# Nanobody replacements against a Cobetia Imm33 protein

The target is an immunity protein Imm33 domain-containing protein from Cobetia.

Target sequence: MVLSELQIAMCEKHDAEYKPCMLSEIAGVAIDTVGLQPIQGVRLEGVKGETGWYLWAGDYSDTDDFFKPVHLEHIDKFFPEVKSYLGLGAGYKFIIDDEGYEDVWYEGCS

Starting nanobody, numbered sequentially along the chain: EVQLVESGGGVVQPGGSLRLSCAASGSTFIRLLSAWYRQAPGKQRELVALIAFTGLILSADSVKGRFTISRVNAKDTVYLQMNSLRPEDTALYYCYMRTMSRGDFYDYWGQGTLVTVSS

Modelled complex:
Amino acid sequence: MVLSELQIAMCEKHDAEYKPCMLSEIAGVAIDTVGLQPIQGVRLEGVKGETGWYLWAGDYSDTDDFFKPVHLEHIDKFFPEVKSYLGLGAGYKFIIDDEGYEDVWYEGCS
Amino acid sequence: EVQLVESGGGVVQPGGSLRLSCAASGSTFIRLLSAWYRQAPGKQRELVALIAFTGLILSADSVKGRFTISRVNAKDTVYLQMNSLRPEDTALYYCYMRTMSRGDFYDYWGQGTLVTVSS
């Protein structure tokens, strides 16, 4: 099954409209948290050139440099696990772990 | 909680310059986007310029080449340099910031600083 089909299925599971990202768009990725659990993502409405996704693992930090700009085409280097969730639109959040836990929910855009 | 305070507004002749400042204070936060908006009497609030998480800068067509947004992260300050001012730039100018804290997004607005361009 190709990635777009996995993303559409995730959207259907949560009654969400499919909102794909372009590989050239940028996500915020907490690179220094790679390898930690759980993995979390939140999406806001991005400006041109941004996916709106912010992705991290483990403990969240409010430091200004916690997230680094990463072109989505490189996401496999950091968080390959998140790819099927990235079609969820702005306002969606998820938390997943390496033991099969999954929670996906919508909190809207502020 | 983040509080935004604008300064630098005033009265200036056409062709003049002003520099607006926006100081952010309060809780620790991640800055996702900083912007200047303006609202002239009887008009909707409009984006003037923004600087995004990625460093991308976007400006309204009406101000391109005349206004420059910049950010100094160490001082939590955003600036708008306004050159070649025109009467149609007269407006209340608002600082805006979108932040993230503990996985949630927040929008903050300043109270505004008035810019009047008159001959």
């Amino acid at each position: 099954m190709v990635l777009s089909e996995l993303q559409i299925a995730m959207c259907e599971k949560h009654d969400a409209e499919y909102k794909p990202c372009m590989l050239s768009e940028i996500a915020g990725v907490a690179i220094d948290t790679v390898g930690l659990q759980p993995i979390q993502g939140v999406r806001l409405e991005g400006v041109k050139g941004e996916t709106g996704w912010y992705l991290w693992a483990g403990d969240y930090s409010d430091t200004d440099d916690f997230f680094k700009p990463v072109h989505l085409e490189h996401i496999d280097k950091f968080f390959p696990e998140v790819k099927s969730y990235l079609g969820l639109g702005a306002g969606y959040k998820f938390i997943i772990d390496d033991e099969g836990y999954e929670d996906v929910w919508y909190e809207g855009c502020s | 909680e983040v509080q935004l305070v604008e300064s630098g507004g005033g009265v200036v002749q056409p062709g003049g310059s002003l520099r607006l400042s926006c100081a952010a204070s309060g809780s620790t936060f991640i800055r996702l986007l900083s912007a200047w908006y303006r609202q002239a009497p009887g008009k909707q609030r409009e984006l003037v310029a923004l600087i995004a998480f990625t460093g991308l800068i976007l400006s309204a067509d009406s101000v391109k080449g005349r206004f420059t947004i910049s950010r100094v992260n160490a001082k939590d300050t955003v600036y708008l340099q306004m050159n070649s001012l025109r009467p149609e730039d007269t407006a209340l100018y608002y600082c805006y910031m979108r932040t993230m804290s503990r996985g949630d997004f927040y929008d903050y607005w300043g109270q505004g600083t008035l810019v009047t361009v008159s001959s």

All structures and binding effects here come from computer modelling, not from measurement.

## 1. Candidate I30L/R98G/F105L

I30L/R98G/F105L is predicted to be severely damaging relative to the starting design, which serves as the baseline. In that design, binder Ile30 rests against target Tyr60, Asp62, Phe66 and Phe67. Binder Phe105 covers target Val42, Arg43, Leu44 and Tyr54, and binder Arg98 hydrogen-bonds to the target's Ser110 backbone. The candidate cannot be placed reliably, so the loss cannot be traced to any one replacement.

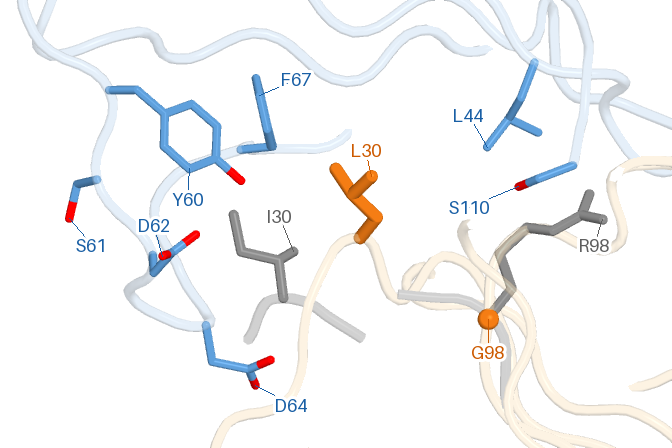
I30L and R98G are overlaid on the baseline pose near target Leu44, Tyr60, Phe67 and Ser110, with old side chains gray, new ones orange and target residues blue. These views use one predicted model apiece and draw its polar contacts as dashes; the discussion ignores those that don't recur across predictions.

## 2. Candidate F53L/L56Y/G103R

The calculation disfavors F53L/L56Y/G103R. In the binder's CDR2, Phe53 spans target Gly28, Tyr54, Phe67, Lys68 and Pro69, whereas leucine reaches only Phe67. Binder Tyr56 now meets target Val47 and Lys48, and binder Arg103 hydrogen-bonds to target Gln40 while lying against Val42, Trp56, Ile95 and Trp105. These additions may fail to offset the missing ring and the hydrogen bonds lost by binder Arg98 and Ser101.

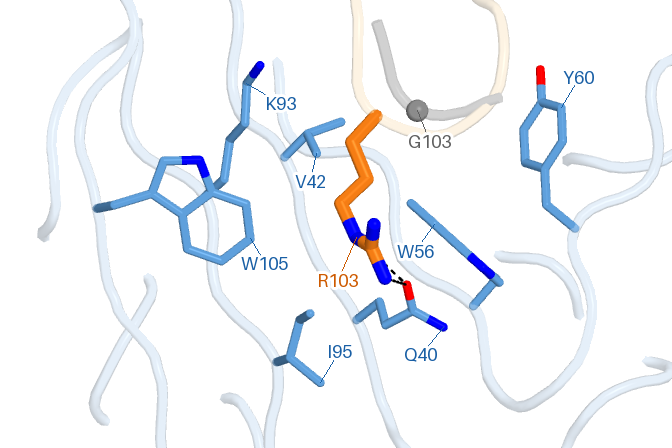
G103R is shown with target Gln40, Val42, Trp56, Ile95 and Trp105.

## 3. Candidate L32I/F53V/T54N

With L32I/F53V/T54N, the nanobody is much less likely to bind, by the model. In the baseline, binder Leu32 touches target Tyr54, and binder Thr54 touches target Ile26 and Glu50. No dependable arrangement emerges for the candidate, though a short, branched valine seems unlikely to cover the surface that binder Phe53 does.

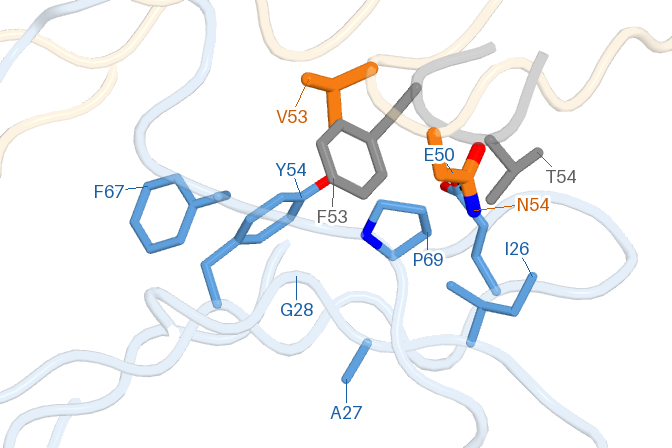
F53V and T54N appear beside target Ile26, Glu50, Tyr54 and Phe67.

## 4. Candidate D104E/F105S

D104E/F105S is predicted to be tolerated, with essentially no change, so the baseline stays. Binder Glu104 preserves the salt bridge to target Lys93 and still lies near the like-charged target Glu107. Binder Ser105 keeps only target Leu44 from the patch that phenylalanine covers. Losing so much packing at no apparent cost suggests that this CDR3 ring is dispensable here.

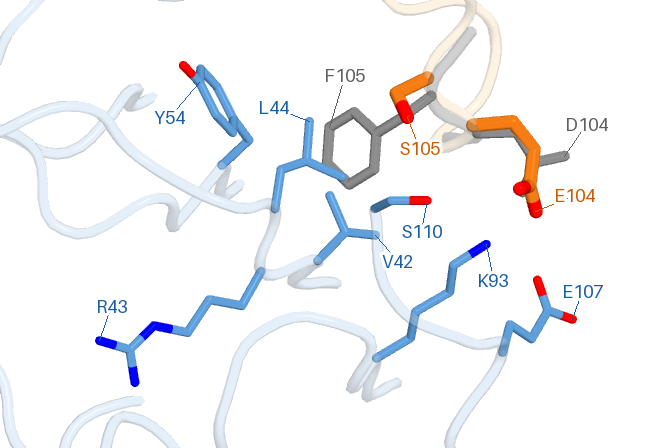
F105S and D104E are drawn with target Val42, Leu44, Lys93 and Glu107.

## 5. Candidate F53I/D104E

F53I/D104E is expected to hurt greatly, and the modelled complex is too uncertain to interpret. Because D104E is tolerated in candidate 4, suspicion falls on F53I. Isoleucine is hydrophobic, but it lacks the flat aromatic face that binder Phe53 offers to target Tyr54, Phe67 and Pro69.

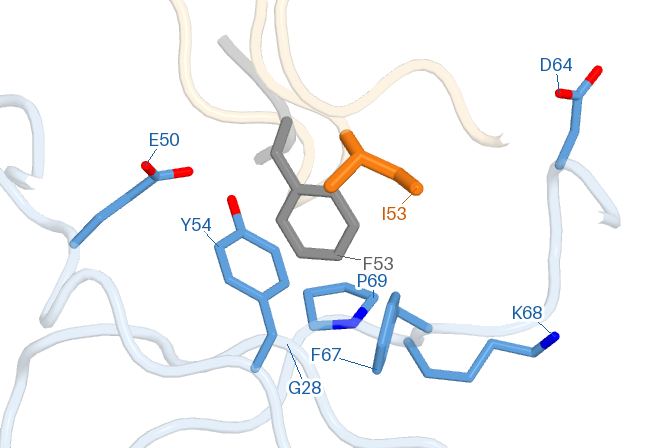
F53I is shown among target Gly28, Tyr54, Phe67 and Pro69.

## 6. Candidate F53M/L56S/F105M

F53M/L56S/F105M is predicted to diminish binding sharply. Flexible methionines replace the binder rings that both contact target Tyr54, while serine replaces binder Leu56, which only grazes target Lys48. The new contacts cannot be read with confidence. Since binder position 105 accepts serine in candidate 4, position 53 is the likelier source of trouble.

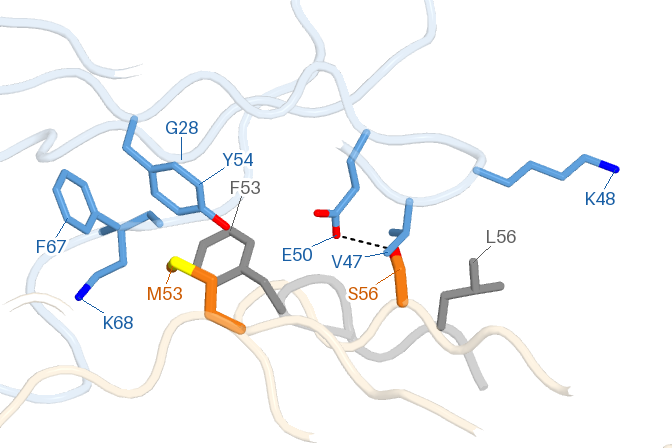
F53M and L56S appear with target Val47, Lys48, Tyr54 and Phe67.

## 7. Candidate F53I/D104A

The calculation strongly disfavors F53I/D104A. Alanine removes the charge that pairs binder Asp104 with target Lys93, and the candidate finds no convincing placement. Candidate 5 keeps that charge and also fares very poorly, so the shared F53I is the simpler explanation.

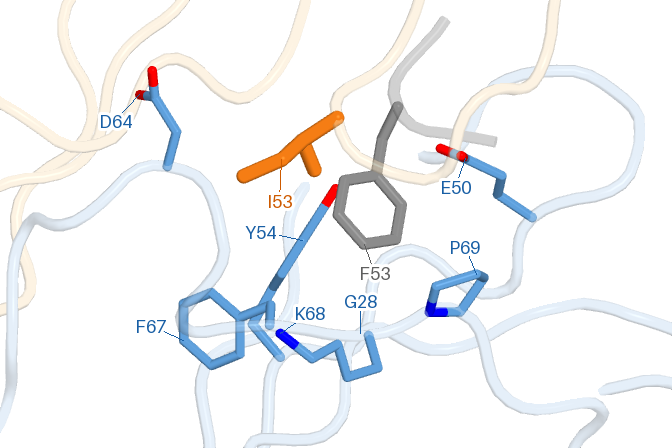
F53I is drawn beside target Tyr54, Phe67, Lys68 and Pro69.

## 8. Candidate A52L/G103I/F105Y

A52L/G103I/F105Y is predicted to be highly damaging. In the baseline, binder Ala52 just brushes target Val47 and Glu50, and the binder's Gly103 backbone hydrogen-bonds to target Lys93. Every replacement adds bulk, including the hydroxyl on the binder's ring at 105. Crowding is therefore plausible, but there is no trustworthy structure to confirm it.

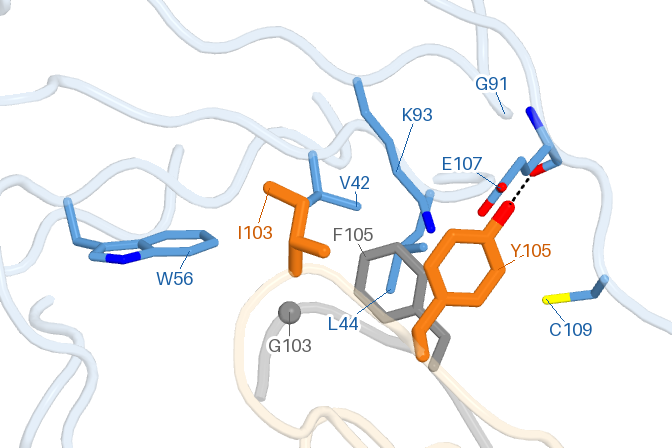
F105Y and G103I are shown with target Val42, Leu44, Trp56 and Lys93.

## 9. Candidate T28I/F29T/G103P

By the model, T28I/F29T/G103P is far less likely to bind. In the baseline's CDR1, Thr28 leans on target Asp62, while binder Phe29 hardly engages the target. Proline at binder position 103 restricts the backbone and removes its amide hydrogen, which could disrupt the bond to target Lys93. With the candidate's placement uncertain, this remains a guess.

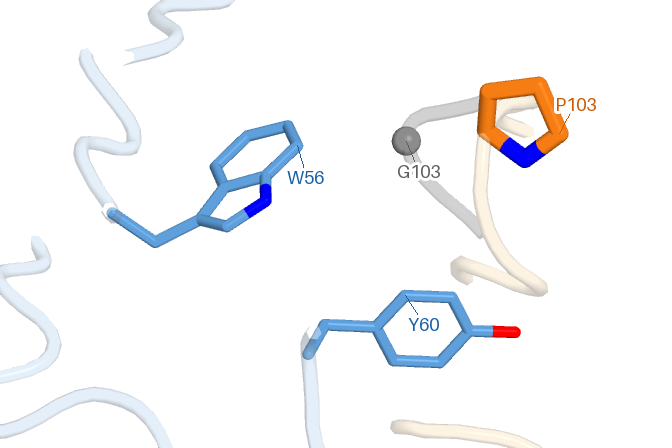
G103P appears near target Trp56 and Tyr60.

## 10. Candidate R31K/L33R

R31K/L33R is predicted to boost binding and becomes the baseline. Binder Leu33 scarcely reaches target Val47, but Arg33 lies along target Leu44 and Val47 and hydrogen-bonds to the Glu45 backbone. Arginine plausibly suits this loop because it combines a long nonpolar stem with a tip that donates hydrogen bonds.

Binder Lys31 keeps the salt bridge to target Asp64, though the backbone hydrogen bond goes. Elsewhere, binder Leu32 reaches target Leu44, and the backbones of binder Phe53 and Thr54 gain hydrogen bonds to target Glu50. Neither replacement is tested alone, so the credit belongs to the pair.

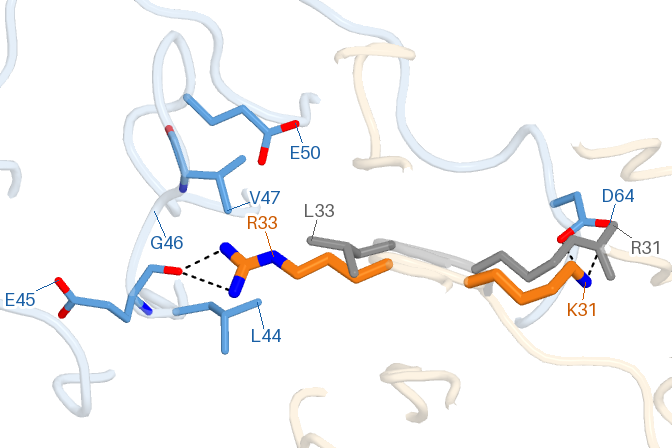
L33R and R31K are drawn with target Leu44, Glu45, Val47 and Asp64.

## 11. Candidate L58E/S101R

Against the new baseline, L58E/S101R is expected to hurt. Binder Leu58 rests on target Val47, which glutamate only skims. Binder Ser101 hydrogen-bonds to target Asp62, whereas arginine makes only glancing contact there and with Tyr60. Placing a positive charge near an acidic residue does not guarantee a salt bridge.

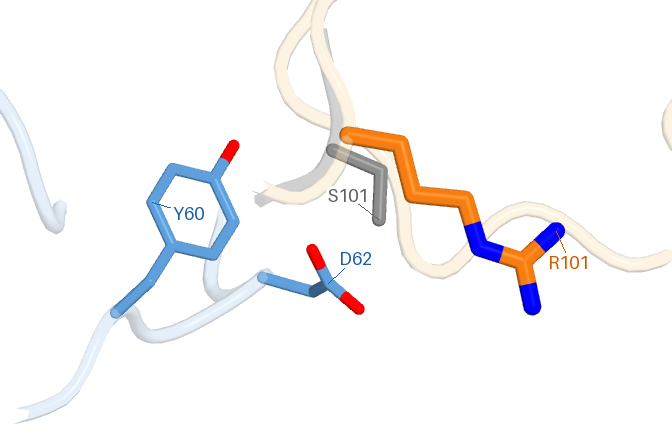
S101R is shown beside target Tyr60 and Asp62.

## 12. Candidate I30R/L56Y/R98W

I30R/L56Y/R98W is heavily disfavored by the calculation. It puts a charge where binder Ile30 nestles against target Tyr60, Phe66 and Phe67. It also puts large rings where binder Leu56 meets target Lys48 and binder Arg98 meets target Leu44. Either kind of change could be costly, and the modelled complex is too doubtful to separate them.

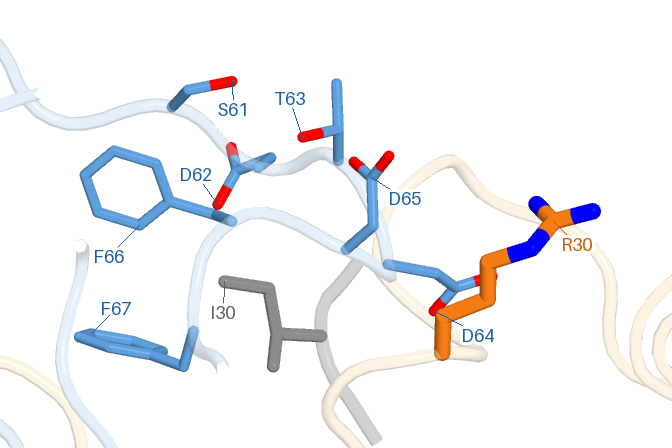
I30R is overlaid on the baseline pose near target Asp62, Asp64, Phe66 and Phe67.

## 13. Candidate I30L/S101T/R102Y

I30L/S101T/R102Y is predicted to diminish binding. Binder Thr101 retains the hydrogen bond to target Asp62, and binder Tyr102 retains contact with target Tyr60. Binder Leu30, however, keeps target Phe67 while trading Tyr60, Asp62 and Phe66 for Asp64, which hints that side-chain branching matters here. Target Glu50 gains a salt bridge to binder Arg33 but loses its bond to the binder's Phe53 backbone, so the effect may not be purely local.

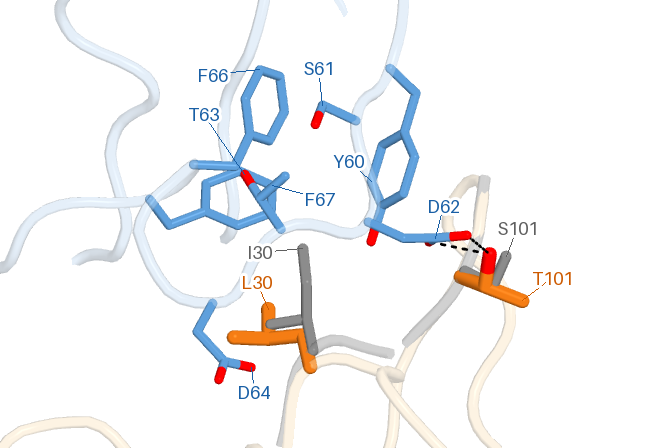
I30L and S101T appear with target Tyr60, Asp62, Asp64 and Phe67.

## 14. Candidate R33A/A52P/F105L

The model makes R33A/A52P/F105L much less likely to bind. Binder Ala33 has no consistent contact, giving up arginine's hold on target Leu44, Glu45 and Val47. Binder Pro52 picks up target Val47, while binder Leu105 keeps target Val42 and Leu44 but loses Arg43. The result fits a useful role for binder Arg33, although proline could also strain CDR2.

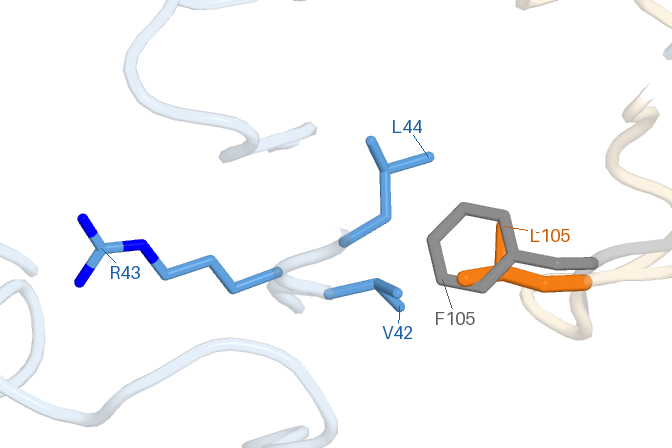
F105L is drawn against target Val42, Arg43 and Leu44.

## 15. Candidate F29W/G103V

F29W/G103V is predicted to be damaging. Binder Trp29 stays as peripheral as phenylalanine. Binder Val103 keeps the backbone bond to target Lys93 and adds packing against target Val42, Trp56 and Trp105. However, the binder loses its Lys31 salt bridge and the backbone bonds from Phe53 and Thr54 to target Glu50. Filling space in one place may unsettle the fit in another.

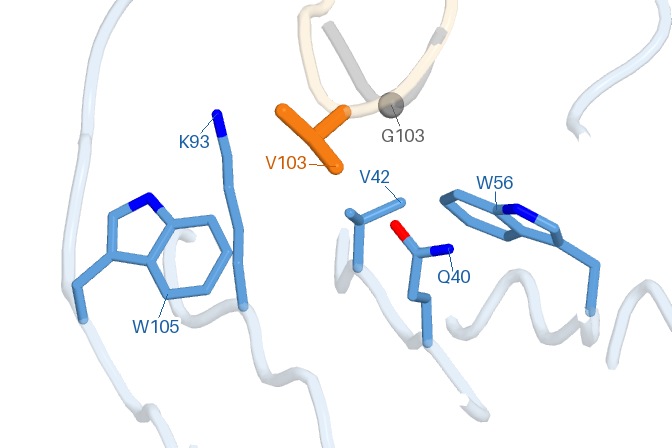
G103V is shown with target Val42, Trp56, Lys93 and Trp105.

## 16. Candidate L58E/R98V

The calculation favors L58E/R98V, and both replacements enter the baseline. Binder Val98 contacts target Leu44 as arginine does, but with a compact, uncharged side chain that may better suit a leucine. Binder Glu58 again loosens contact with target Val47, and binder Phe105 regains target Tyr54. Meanwhile, binder Leu32 leaves target Leu44, and binder Ser101 and Gly103 lose their hydrogen bonds.

The contacts alone do not explain the gain. L58E also occurs in the disfavored candidate 11, which points toward R98V without proving it responsible.

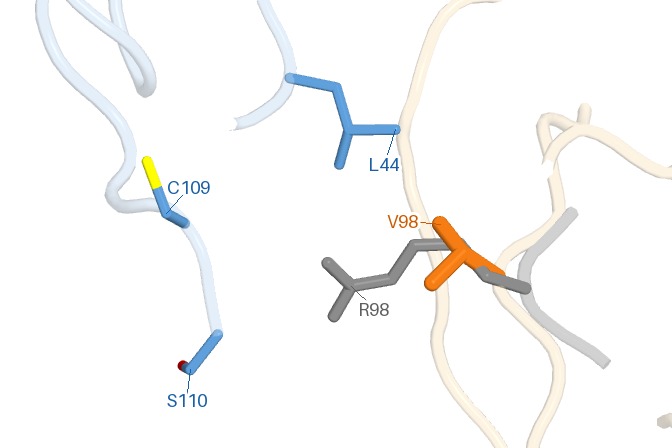
R98V appears beside target Leu44, Cys109 and Ser110.

## 17. Candidate K31I/T54S/D104S

K31I/T54S/D104S is predicted to be advantageous and is carried forward as the baseline. Binder Ile31 and Ser104 give up the salt bridges to target Asp64 and Lys93, respectively. Binder Ser54 keeps threonine's contact with target Ile26 and its hydrogen bonds to Glu50. Nearby, binder Ala52 settles against target Glu50 and binder Leu56 against target Gly49, although binder Ile30 loses target Phe66 and binder Met100 loses its backbone bond to target Tyr60.

The smaller serine may let CDR2 sit closer, and removing binder Asp104 may ease repulsion from target Glu107. Their separate contributions are unknown.

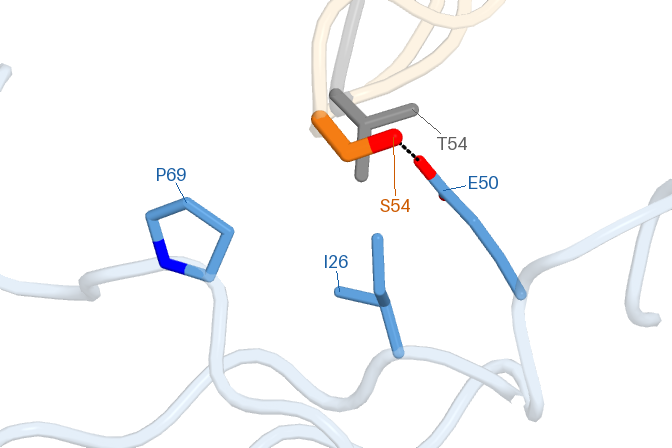
T54S is drawn with target Ile26, Glu50 and Pro69.

## 18. Candidate L32F/F53L

L32F/F53L is expected to hurt badly. Binder Phe32 keeps target Tyr54 and adds Phe67, but binder Leu53 again reaches only target Phe67. The backbone bonds from binder positions 53 and 54 to target Glu50 disappear, as does the latter's contact with target Ile26. A ring supplied from CDR1 apparently cannot substitute for the one in CDR2, even with new polar contacts from binder Arg33.

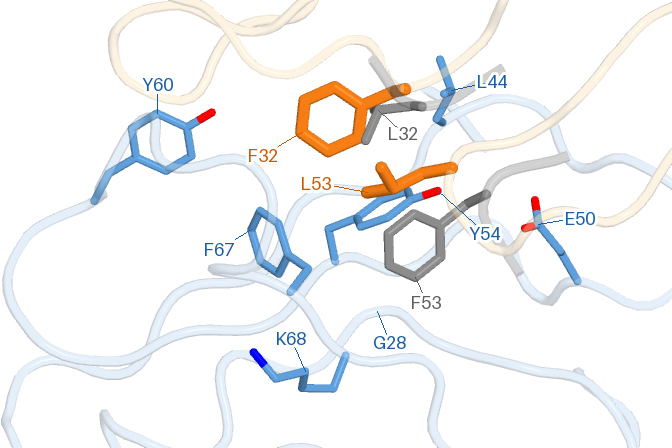
F53L and L32F are shown among target Gly28, Glu50, Tyr54 and Phe67.

## 19. Candidate L32I/M100A/F105Y

L32I/M100A/F105Y is predicted to diminish binding greatly. Binder Met100 lies against target Tyr54, Tyr60 and Phe67, and alanine gives up nearly all of that contact, probably leaving a gap. Binder Ile32 still meets target Tyr54, but binder Tyr105 loses target Arg43 and Tyr54. Binder Arg33 and Val98 also come away from target Leu44, so the cost may be shared.

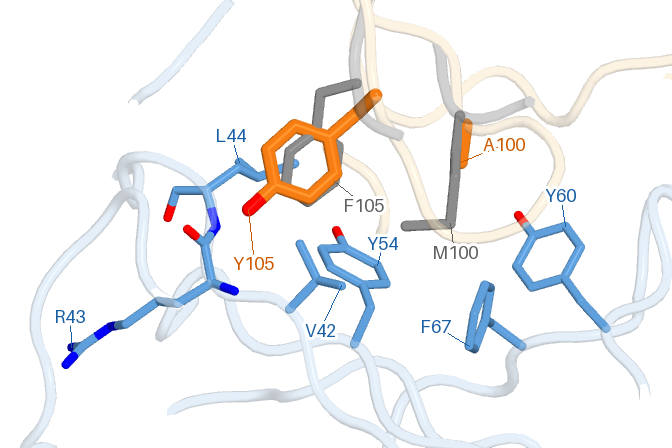
F105Y and M100A appear with target Leu44, Tyr54, Tyr60 and Phe67.

## The resulting design

Candidate 17 is the overall best and is strongly favored over the start by the calculation. It carries R31I/L33R/T54S/L58E/R98V/D104S, with position 31 passing through lysine along the way, and its interface is modelled with confidence.

Final sequence: EVQLVESGGGVVQPGGSLRLSCAASGSTFIILRSAWYRQAPGKQRELVALIAFSGLIESADSVKGRFTISRVNAKDTVYLQMNSLRPEDTALYYCYMVTMSRGSFYDYWGQGTLVTVSS

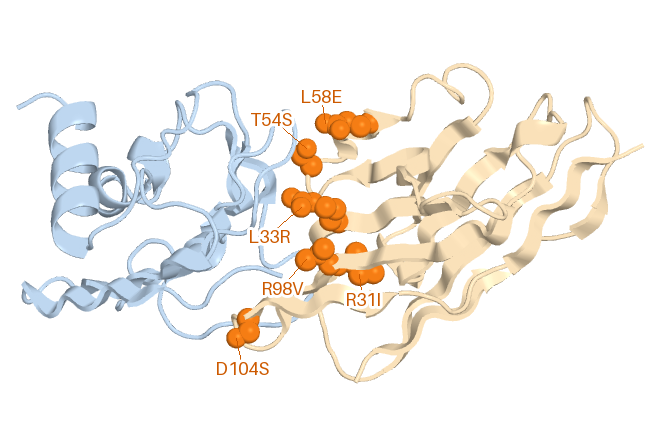
The whole final complex shows the target in pale blue and the binder in pale orange, with side chains that differ from the start as orange spheres.

## What this target wants from a binder

The predictions favor well-fitted hydrophobic side chains around target Tyr54, Tyr60 and Phe67. Binder Phe53 has the strongest support, since every candidate replacing it with leucine, isoleucine, valine or methionine is disfavored. Binder Ile30, Leu32 and the long Met100 complete this patch. Binder Phe105 adjoins it, although its ring appears less essential.

Along the target loop from Leu44 to Glu50, the favored binder combines packing with hydrogen bonds. It has a long donor, arginine, at 33, a compact valine at 98, and a small hydroxyl side chain at 54 facing target Glu50. Salt bridges from binder positions 31 and 104 appear optional.

The predictions discourage removing the binder's ring at 53, shortening 33 or 100 to alanine, placing leucine or arginine at 30, and enlarging Gly103, even when that adds contacts. Because every candidate combines replacements, these preferences for individual positions remain inferences.